# Exploring a minibinder against a DUF669 domain-containing protein

The binder covers a stretch of β-strands and neighboring loops on a DUF669 domain-containing protein from Sphingomonadales. This surface mixes hydrophobic patches with charged and polar side chains, and the binder, 85 residues long, lays three helices against it.

Target sequence: MSDLVPGGHKHEWIEVTNASGVPTYLDVAYRGTGDVEGTTYPVVLVRYLRGEPVEAAVVVDFRIAIDCQANAMSGLEVNRTSAAQEGIGIRLSQKETLSTPFTPVYAQNEARVAPFFKHVCGSEWTMKAPE

Starting binder: SKRKRFEKFLKQAYEKFRKNLSKEELKKLIVVYYEVLKSLQKDIKIFEKNGNFDSMGKAFYRAMEDSEEEIKLIIKAAILVLKEQ

A model of the two together, with the target as the first chain:
């Protein structure tokens, strides 16, 4: 469970393609909003796994504000979690507020971020940028 | 500051382990987290080679680096508690 969401939230992670080769997931059950400089934006919850050792996991979760009109993203919060599961039961978590500026998505990055945008901007969302 | 956050994290891990874990659990934790560290270091190298370093990519990369440091501190905390045993 991510510390970036209210207790009791039931995550529905889907794996999305990441050109970096690091596994990335989108929580399709998450619906949230966030304020950036006085404006409210829809927010996606994204999880990056660094790997999956059998008895432990390290995950990085982001709440990312999406500007559907400008085709841009702004990171709002990050949570880094490590959990040792079998027989140990230790969980350590660090949450931070981010101040990343809105960054426009360029056409060469569309495939990587399209699931995030489609989740909150509509299933028909695409980005059209000349060359 | 980042240094102070890592010092606080080390203290938090140390106290949690000292209060809650047996000697055998601490030994297992070190073994498990060493494997986590190796896996994370591999992922960082992959991201350095292939990752997109726009603003969000940089934020993710920094988060992986911070996780790497935190994992090292978890191992250090477990070793420190074991030395008191």
């Amino acid at each position: 469970m991510s510390d970036l969401v209210p207790g009791g939230h039931k995550h529905e992670w889907i794996e999305v393609t990441n050109a970096s080769g690091v596994p990335t997931y989108l929580d399709v059950a998450y619906r949230g909003t966030g304020d950036v400089e006085g404006t409210t934006y829809p927010v996606v919850l994204v999880r990056y796994l660094r790997g999956e050792p059998v008895e432990a996991a390290v995950v990085v979760d982001f709440r990312i504000a999406i500007d559907c009109q400008a085709n841009a993203m702004s990171g709002l919060e990050v949570n880094r979690t490590s959990a040792a599961q079998e027989g140990i039961g230790i969980r350590l978590s660090q949450k931070e507020t981010l101040s990343t500026p809105f960054t426009p998505v360029y056409a060469q990055n569309e495939a990587r971020v399209a699931p995030f945008f489609k989740h909150v901007c509509g299933s028909e969302w695409t980005m059209k940028a000349p060359e | 500051s980042k240094r102070k956050r890592f010092e606080k994290f080390l203290k938090q891990a140390y106290e949690k382990f000292r209060k809650n874990l047996s000697k055998e659990e601490l030994k297992k934790l070190i073994v498990v987290y060493y494997e986590v560290l190796k896996s994370l270091q591999k992922d960082i190298k992959i991201f350095e080679k292939n990752g997109n370093f726009d603003s969000m990519g940089k934020a993710f990369y920094r988060a992986m680096e911070d996780s790497e440091e935190e994992i090292k501190l978890i191992i250090k905390a477990a070793i420190l508690v074991l030395k008191e045993q």

All structures and outcomes here are computed rather than measured, so real binding may differ. Each mutant is built from the best design so far, called the working design, and compared with it. Mutations always belong to the binder, and target residues are identified as such.

## 1. L21I, L29E and S67H

How do changes in the first loop and helices 2 and 3 fare together?

Result: The mutant scores far below the working design. L21 and L29 both rest against target I88, with L21 also reaching target I90. I21 loses its hold and E29 only grazes I88. H67 settles against target V58, but the weakened hydrophobic patch may matter more.

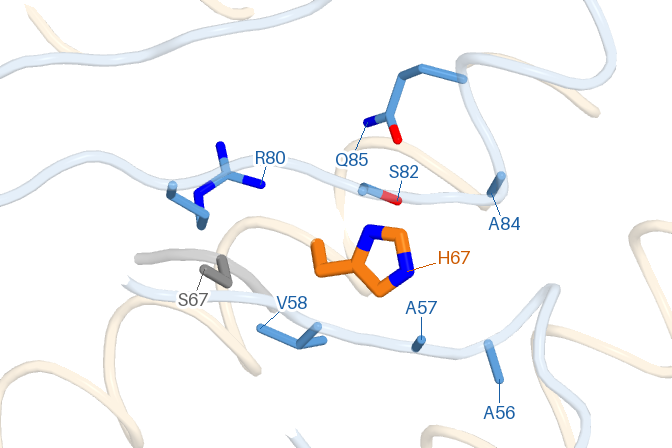
S67H near target V58, R80 and S82, with the old side chain gray, the new one orange and target residues blue. Dashes in these pictures mark polar contacts in a single prediction; the text counts only contacts that most of the models share.

## 2. R5Y, L21Q and D43R

What happens when an arginine leaves helix 1, another enters helix 2, and a loop leucine turns polar?

Result: This combination falls far below the working design. The binder repositions, and Y5 gives up a salt bridge to target E96 for contacts with target Q85, L92 and Q94. Q21 leaves target I88 and I90. R43 loses the aspartate's hydrogen bond to the target G51 backbone and brings a like charge near target R50.

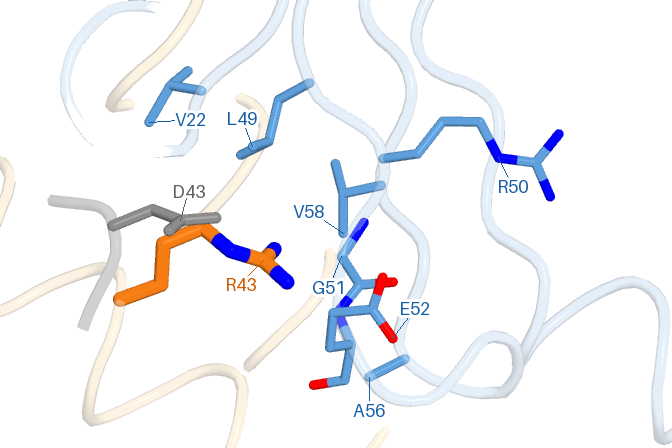
D43R beside target R50, G51 and E52.

## 3. Y33M and A63L

What do methionine in helix 2 and leucine in helix 3 bring?

Result: They score far below the working design. M33 lacks the hydroxyl with which tyrosine hydrogen-bonds to target S82, and makes only faint contact. L63 trades target V60 for F62 and V78 while staying against R80. The larger side chain may crowd this strand surface.

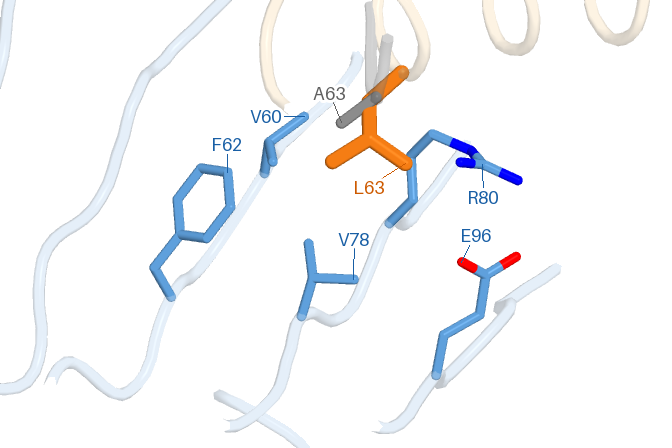
A63L among target V60, F62, V78 and R80.

## 4. F17L and I46T

How does the design respond to smaller side chains in helix 1 and the second loop?

Result: The mutant comes in below the working design. F17 spans target I90 and L92, whereas L17 reaches only I90. T46 loses isoleucine's contact with target G21 and just brushes target S20. Either loss of hydrophobic contact could contribute.

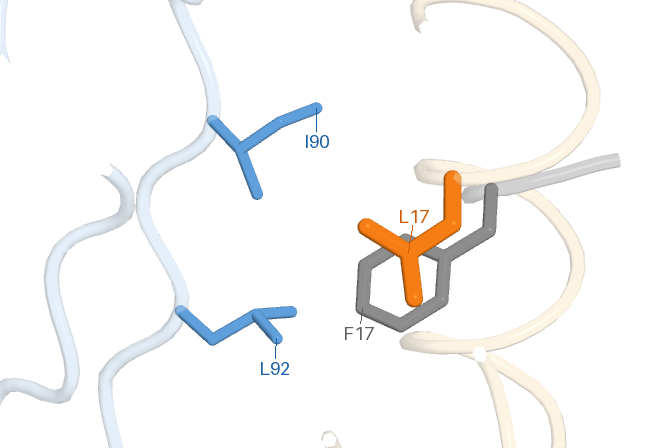
F17L next to target I90 and L92.

## 5. D43F and F60M

What follows from adding a ring in helix 2 and removing one from helix 3?

Result: The mutant scores about level with the working design and is not kept. F43 exchanges contacts with target R50 and G51 for target P23 and L49. M60 keeps target Y48 and F62 but loses V22 and V60. New hydrophobic contacts may offset the lost ones.

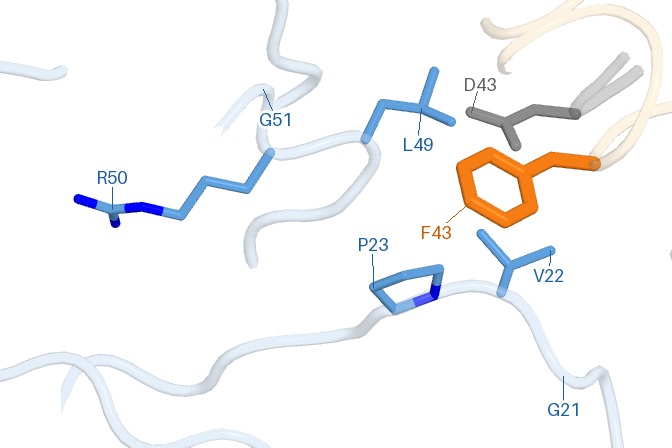
D43F near target P23, L49, R50 and G51.

## 6. F9I, K28F and F47S

What if phenylalanines leave helix 1 and the second loop while another enters helix 2?

Result: The score lands far below that of the working design. Originally, F9 lies against target L92 and Q94, F47 meets target S20, and K28 touches target I88 and hydrogen-bonds to the target E86 backbone. The mutant cannot be placed reliably, so its contacts offer no explanation.

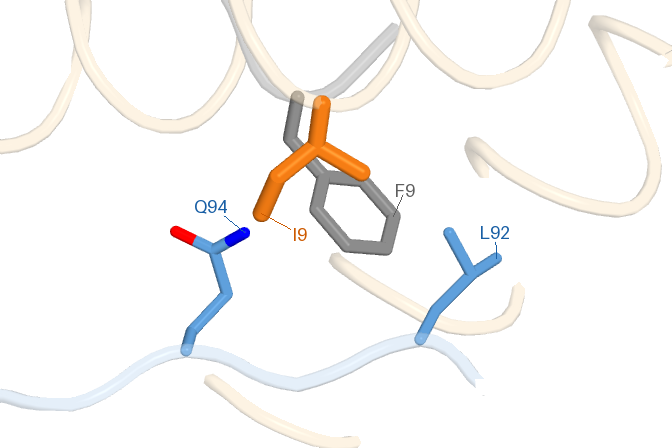
F9I by target L92 and Q94, with the mutant overlaid on the earlier design's pose.

## 7. L21W and I74S

How does a larger residue in the first loop combine with a smaller one in helix 3?

Result: The pair scores far below the working design. W21 retains target I88 but loses I90, and S74 gives up isoleucine's contact with target L92. The binder shifts, and the salt bridge from R5 to target E96 breaks. This hydrophobic patch seems sensitive to side-chain shape.

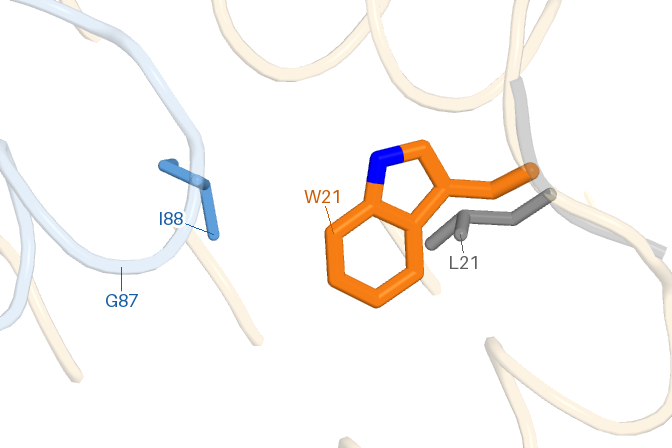
L21W near target G87 and I88, with the old binder overlaid on the new pose.

## 8. D43L and I46S

What comes of leucine at the end of helix 2 and serine in the following loop?

Result: Together they score below the working design. L43 leans on target V22 and R50, but the hydrogen bond to the target G51 backbone is gone. S46, like threonine earlier, loses target G21 and scarcely reaches S20.

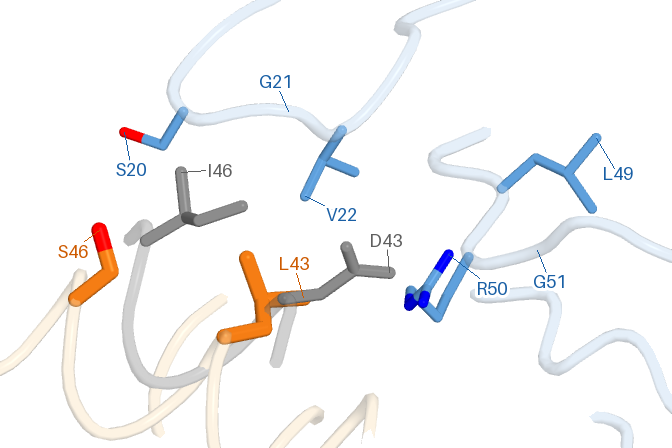
D43L and I46S near target S20, G21, V22 and R50.

## 9. D43F, I46N and S67T

How does phenylalanine at 43 fare with new partners in the loop and helix 3?

Result: This mutant finishes below the working design. F43 moves to target V22, N46 loses target G21, and F47 comes away from target S20. T67, like serine, only skims the strands. Since D43F also appears in mutant 5, which scores level, the loop change is a plausible cause.

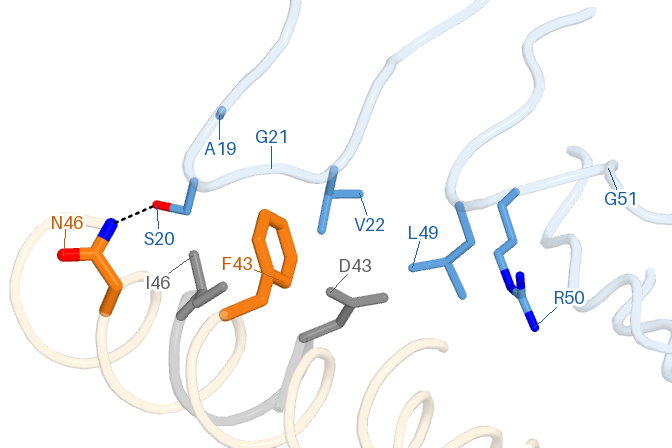
D43F and I46N beside target S20, G21, V22 and R50.

## 10. D43G and I46Y

What about glycine in helix 2 with an aromatic residue in the loop?

Result: The working design scores above this mutant. G43 has no side chain to lay against target R50. Y46 meets target S20 instead of G21, while F47 loses S20. Every replacement of I46 so far accompanies a decline, though none is tested alone.

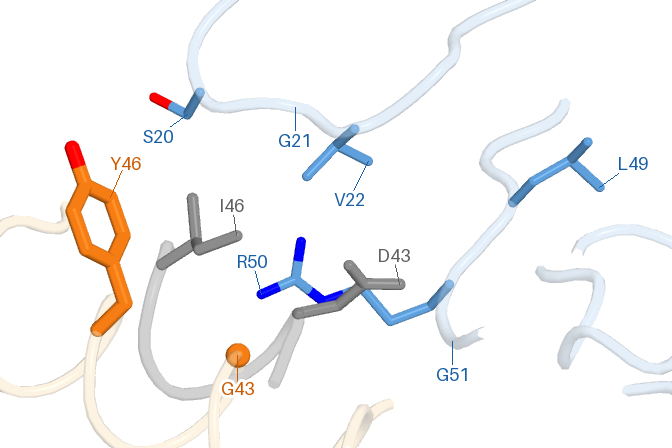
D43G and I46Y near target S20, G21 and R50.

## 11. N52A and A63L

What does leucine at 63 do when paired with alanine in the second loop?

Result: The mutant scores far below the working design. A52 cannot make asparagine's hydrogen bond to target N109. L63 again trades target V60 for F62 and V78, and nearby D66 loses its packing with target R80. Both A63L mutants drop steeply, suggesting that this position needs to stay small.

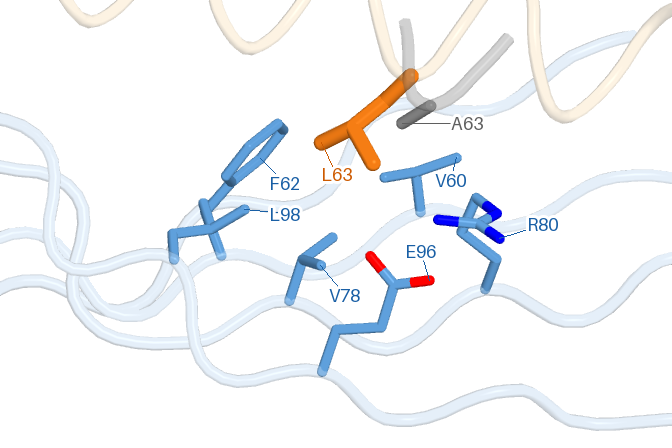
A63L facing target V60, F62, V78 and R80.

## 12. L40Q and E70D

What is the effect of a polar residue in helix 2 and a shorter acid in helix 3?

Result: The mutant scores above the working design and takes its place, carrying both mutations forward. D70 keeps the salt bridge to target R80 and adds a hydrogen bond to target Q94, perhaps because the shorter acid fits between them. Q40 touches target Y48, where leucine met R50, and D43 now forms a salt bridge with target R50. Either mutation could account for the gain.

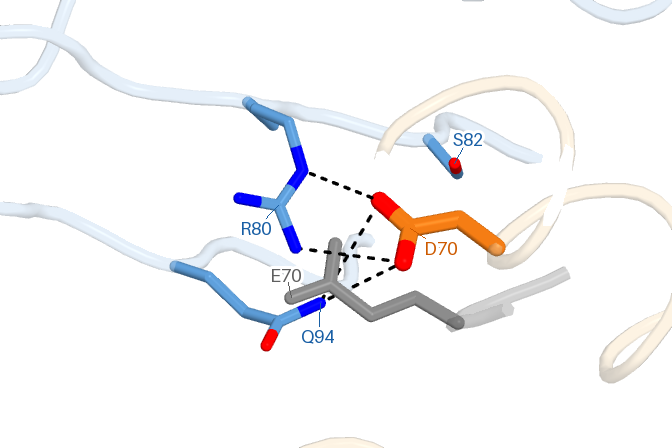
E70D near target R80, S82 and Q94.

## 13. D66Y and D70N

What happens when two acids in helix 3 become neutral?

Result: The score slips below that of the new working design. Y66 still lies against target R80 and N70 still hydrogen-bonds to target Q94, but neither can form a salt bridge with R80. That loss probably outweighs any relief of repulsion between D66 and target E96.

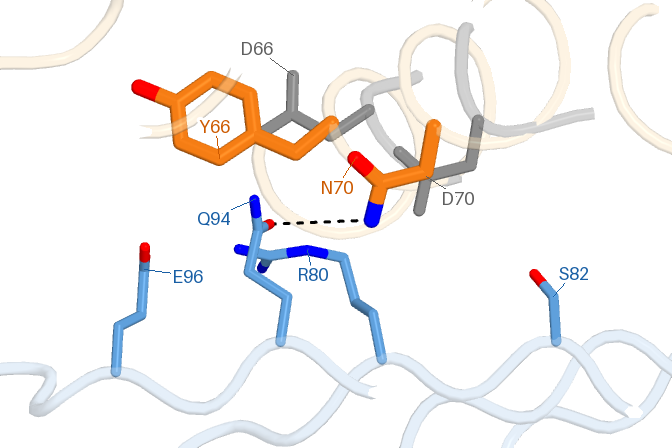
D66Y and D70N around target R80, Q94 and E96.

## 14. D43N, S55A and F60K

How do an amide in helix 2 and alanine and lysine in helix 3 perform?

Result: They score below the working design. N43 loses the salt bridge to target R50 and a hydrogen bond to target Y48. A55 still touches target P101 but no longer hydrogen-bonds to its backbone. K60 keeps only Y48 from the target V22, Y48 and F62 cluster, a hydrophobic setting that likely disfavors charge.

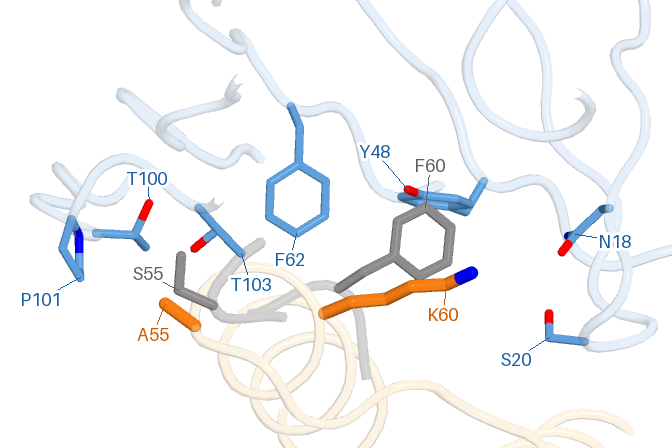
F60K and S55A near target Y48, F62 and P101.

## 15. D43Q and F47W

What do glutamine in helix 2 and a larger ring in the loop change?

Result: This pair ends up far below the working design. Q43 contacts target R50 without a salt bridge and loses target V22 and Y48. W47 moves from target S20 and V22 to A19 and S20, while I46 also leaves V22. The contacts do not clearly explain so large a drop.

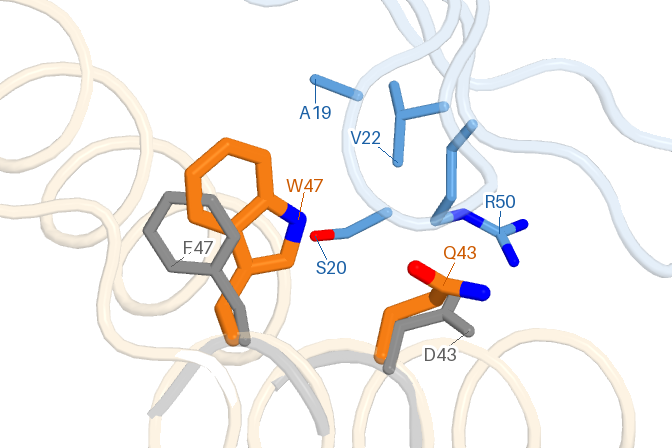
D43Q and F47W near target A19, S20, V22 and R50, with the old binder overlaid on the new pose.

## 16. N50D, F53V and F60H

How do two loop changes combine with histidine in helix 3?

Result: The mutant scores far below the working design. D50 gains contact with target S20, and V53 remains marginal near target Y106. H60 keeps target Y48 and F62 but loses V22, while Q40 and D43 lose Y48. Methionine keeps the same partners in mutant 5 without a decline, so histidine's polarity or the loop changes may be responsible.

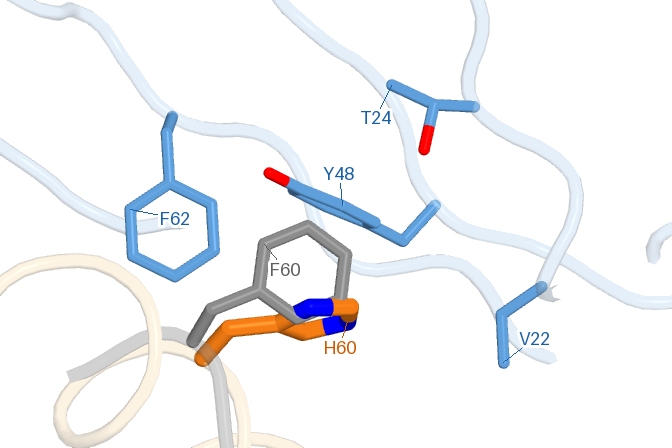
F60H among target V22, Y48 and F62.

## 17. Y33N, F47D and M56V

What if side chains shrink in helix 2, the second loop and helix 3?

Result: The mutant scores above the working design and replaces it, with all three mutations kept. V56 holds target I64 and M73 and exchanges F62 for S74, so a compact hydrophobic residue appears sufficient. N33 largely withdraws from the target, and D47 lets go of target S20 and V22. Elsewhere, A13 gains target L92 and S39 hydrogen-bonds to the target E52 backbone. The binder may sit better overall, but no single mutation can be credited.

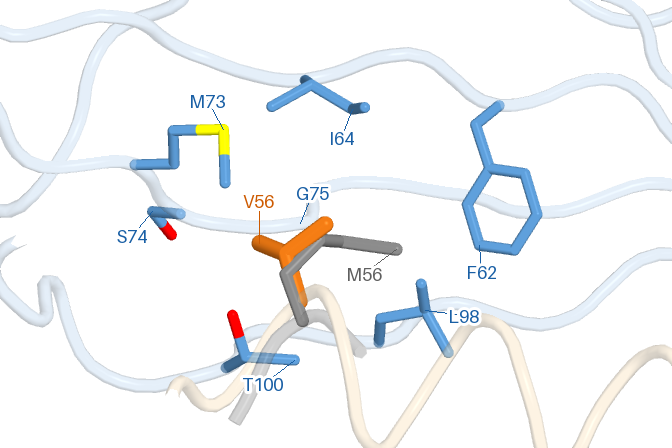
M56V beside target F62, I64, M73 and S74.

## 18. Q41S and D70Y

What results from serine in helix 2 and tyrosine in helix 3?

Result: The score drops far below that of the working design. Q41 only grazes target R50, so S41 has little contact to lose. Y70 rests against target R80 and Q94 but forfeits the salt bridge and hydrogen bond, the likelier cause.

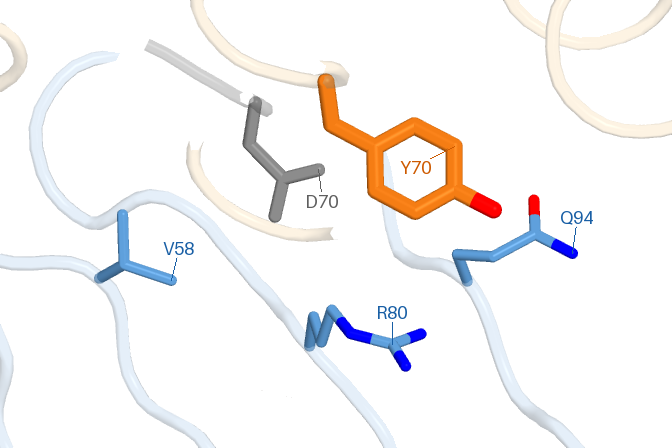
D70Y near target V58, R80 and Q94.

## What this target wants from a binder

The best design is mutant 17, which carries Y33N, L40Q, F47D, M56V and E70D. It scores far above the start, and its interface is predicted with confidence.

Final binder: SKRKRFEKFLKQAYEKFRKNLSKEELKKLIVVNYEVLKSQQKDIKIDEKNGNFDSVGKAFYRAMEDSEEDIKLIIKAAILVLKEQ

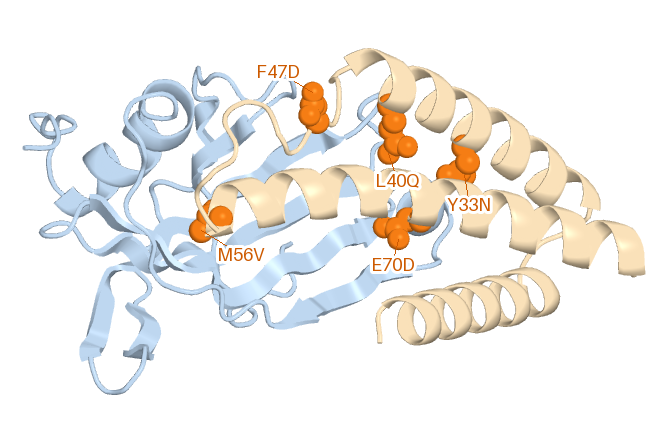
The final complex, with the target pale blue, the binder pale orange and side chains that differ from the start as orange spheres.

Because mutations come in groups, preferences at single positions are inferences. The predictions favor hydrophobic cover for target I88, I90 and L92, supplied by binder F9, F17, L21 and I74. They also favor a nonpolar residue at binder 60 against target V22 and Y48, and a compact one at 56 against target I64 and M73. Binder 63 appears best left as alanine and 46 as isoleucine.

For the target's arginines, the predictions favor acids. Binder D66 and D70 pair with target R80, and D70 also hydrogen-bonds to target Q94. Binder D43 and E68 pair with target R50, although phenylalanine at 43 is tolerated in one earlier combination. Binder D54 meets target R112, while binder S55 supplies hydrogen bonds to target T100, P101 and T103.

The predictions argue against neutralizing the acids facing target R80, enlarging binder 63, placing polar residues at 60, or reshaping the side chains over the hydrophobic patch. Aromatic residues at binder 33 and 47 appear dispensable in the final design.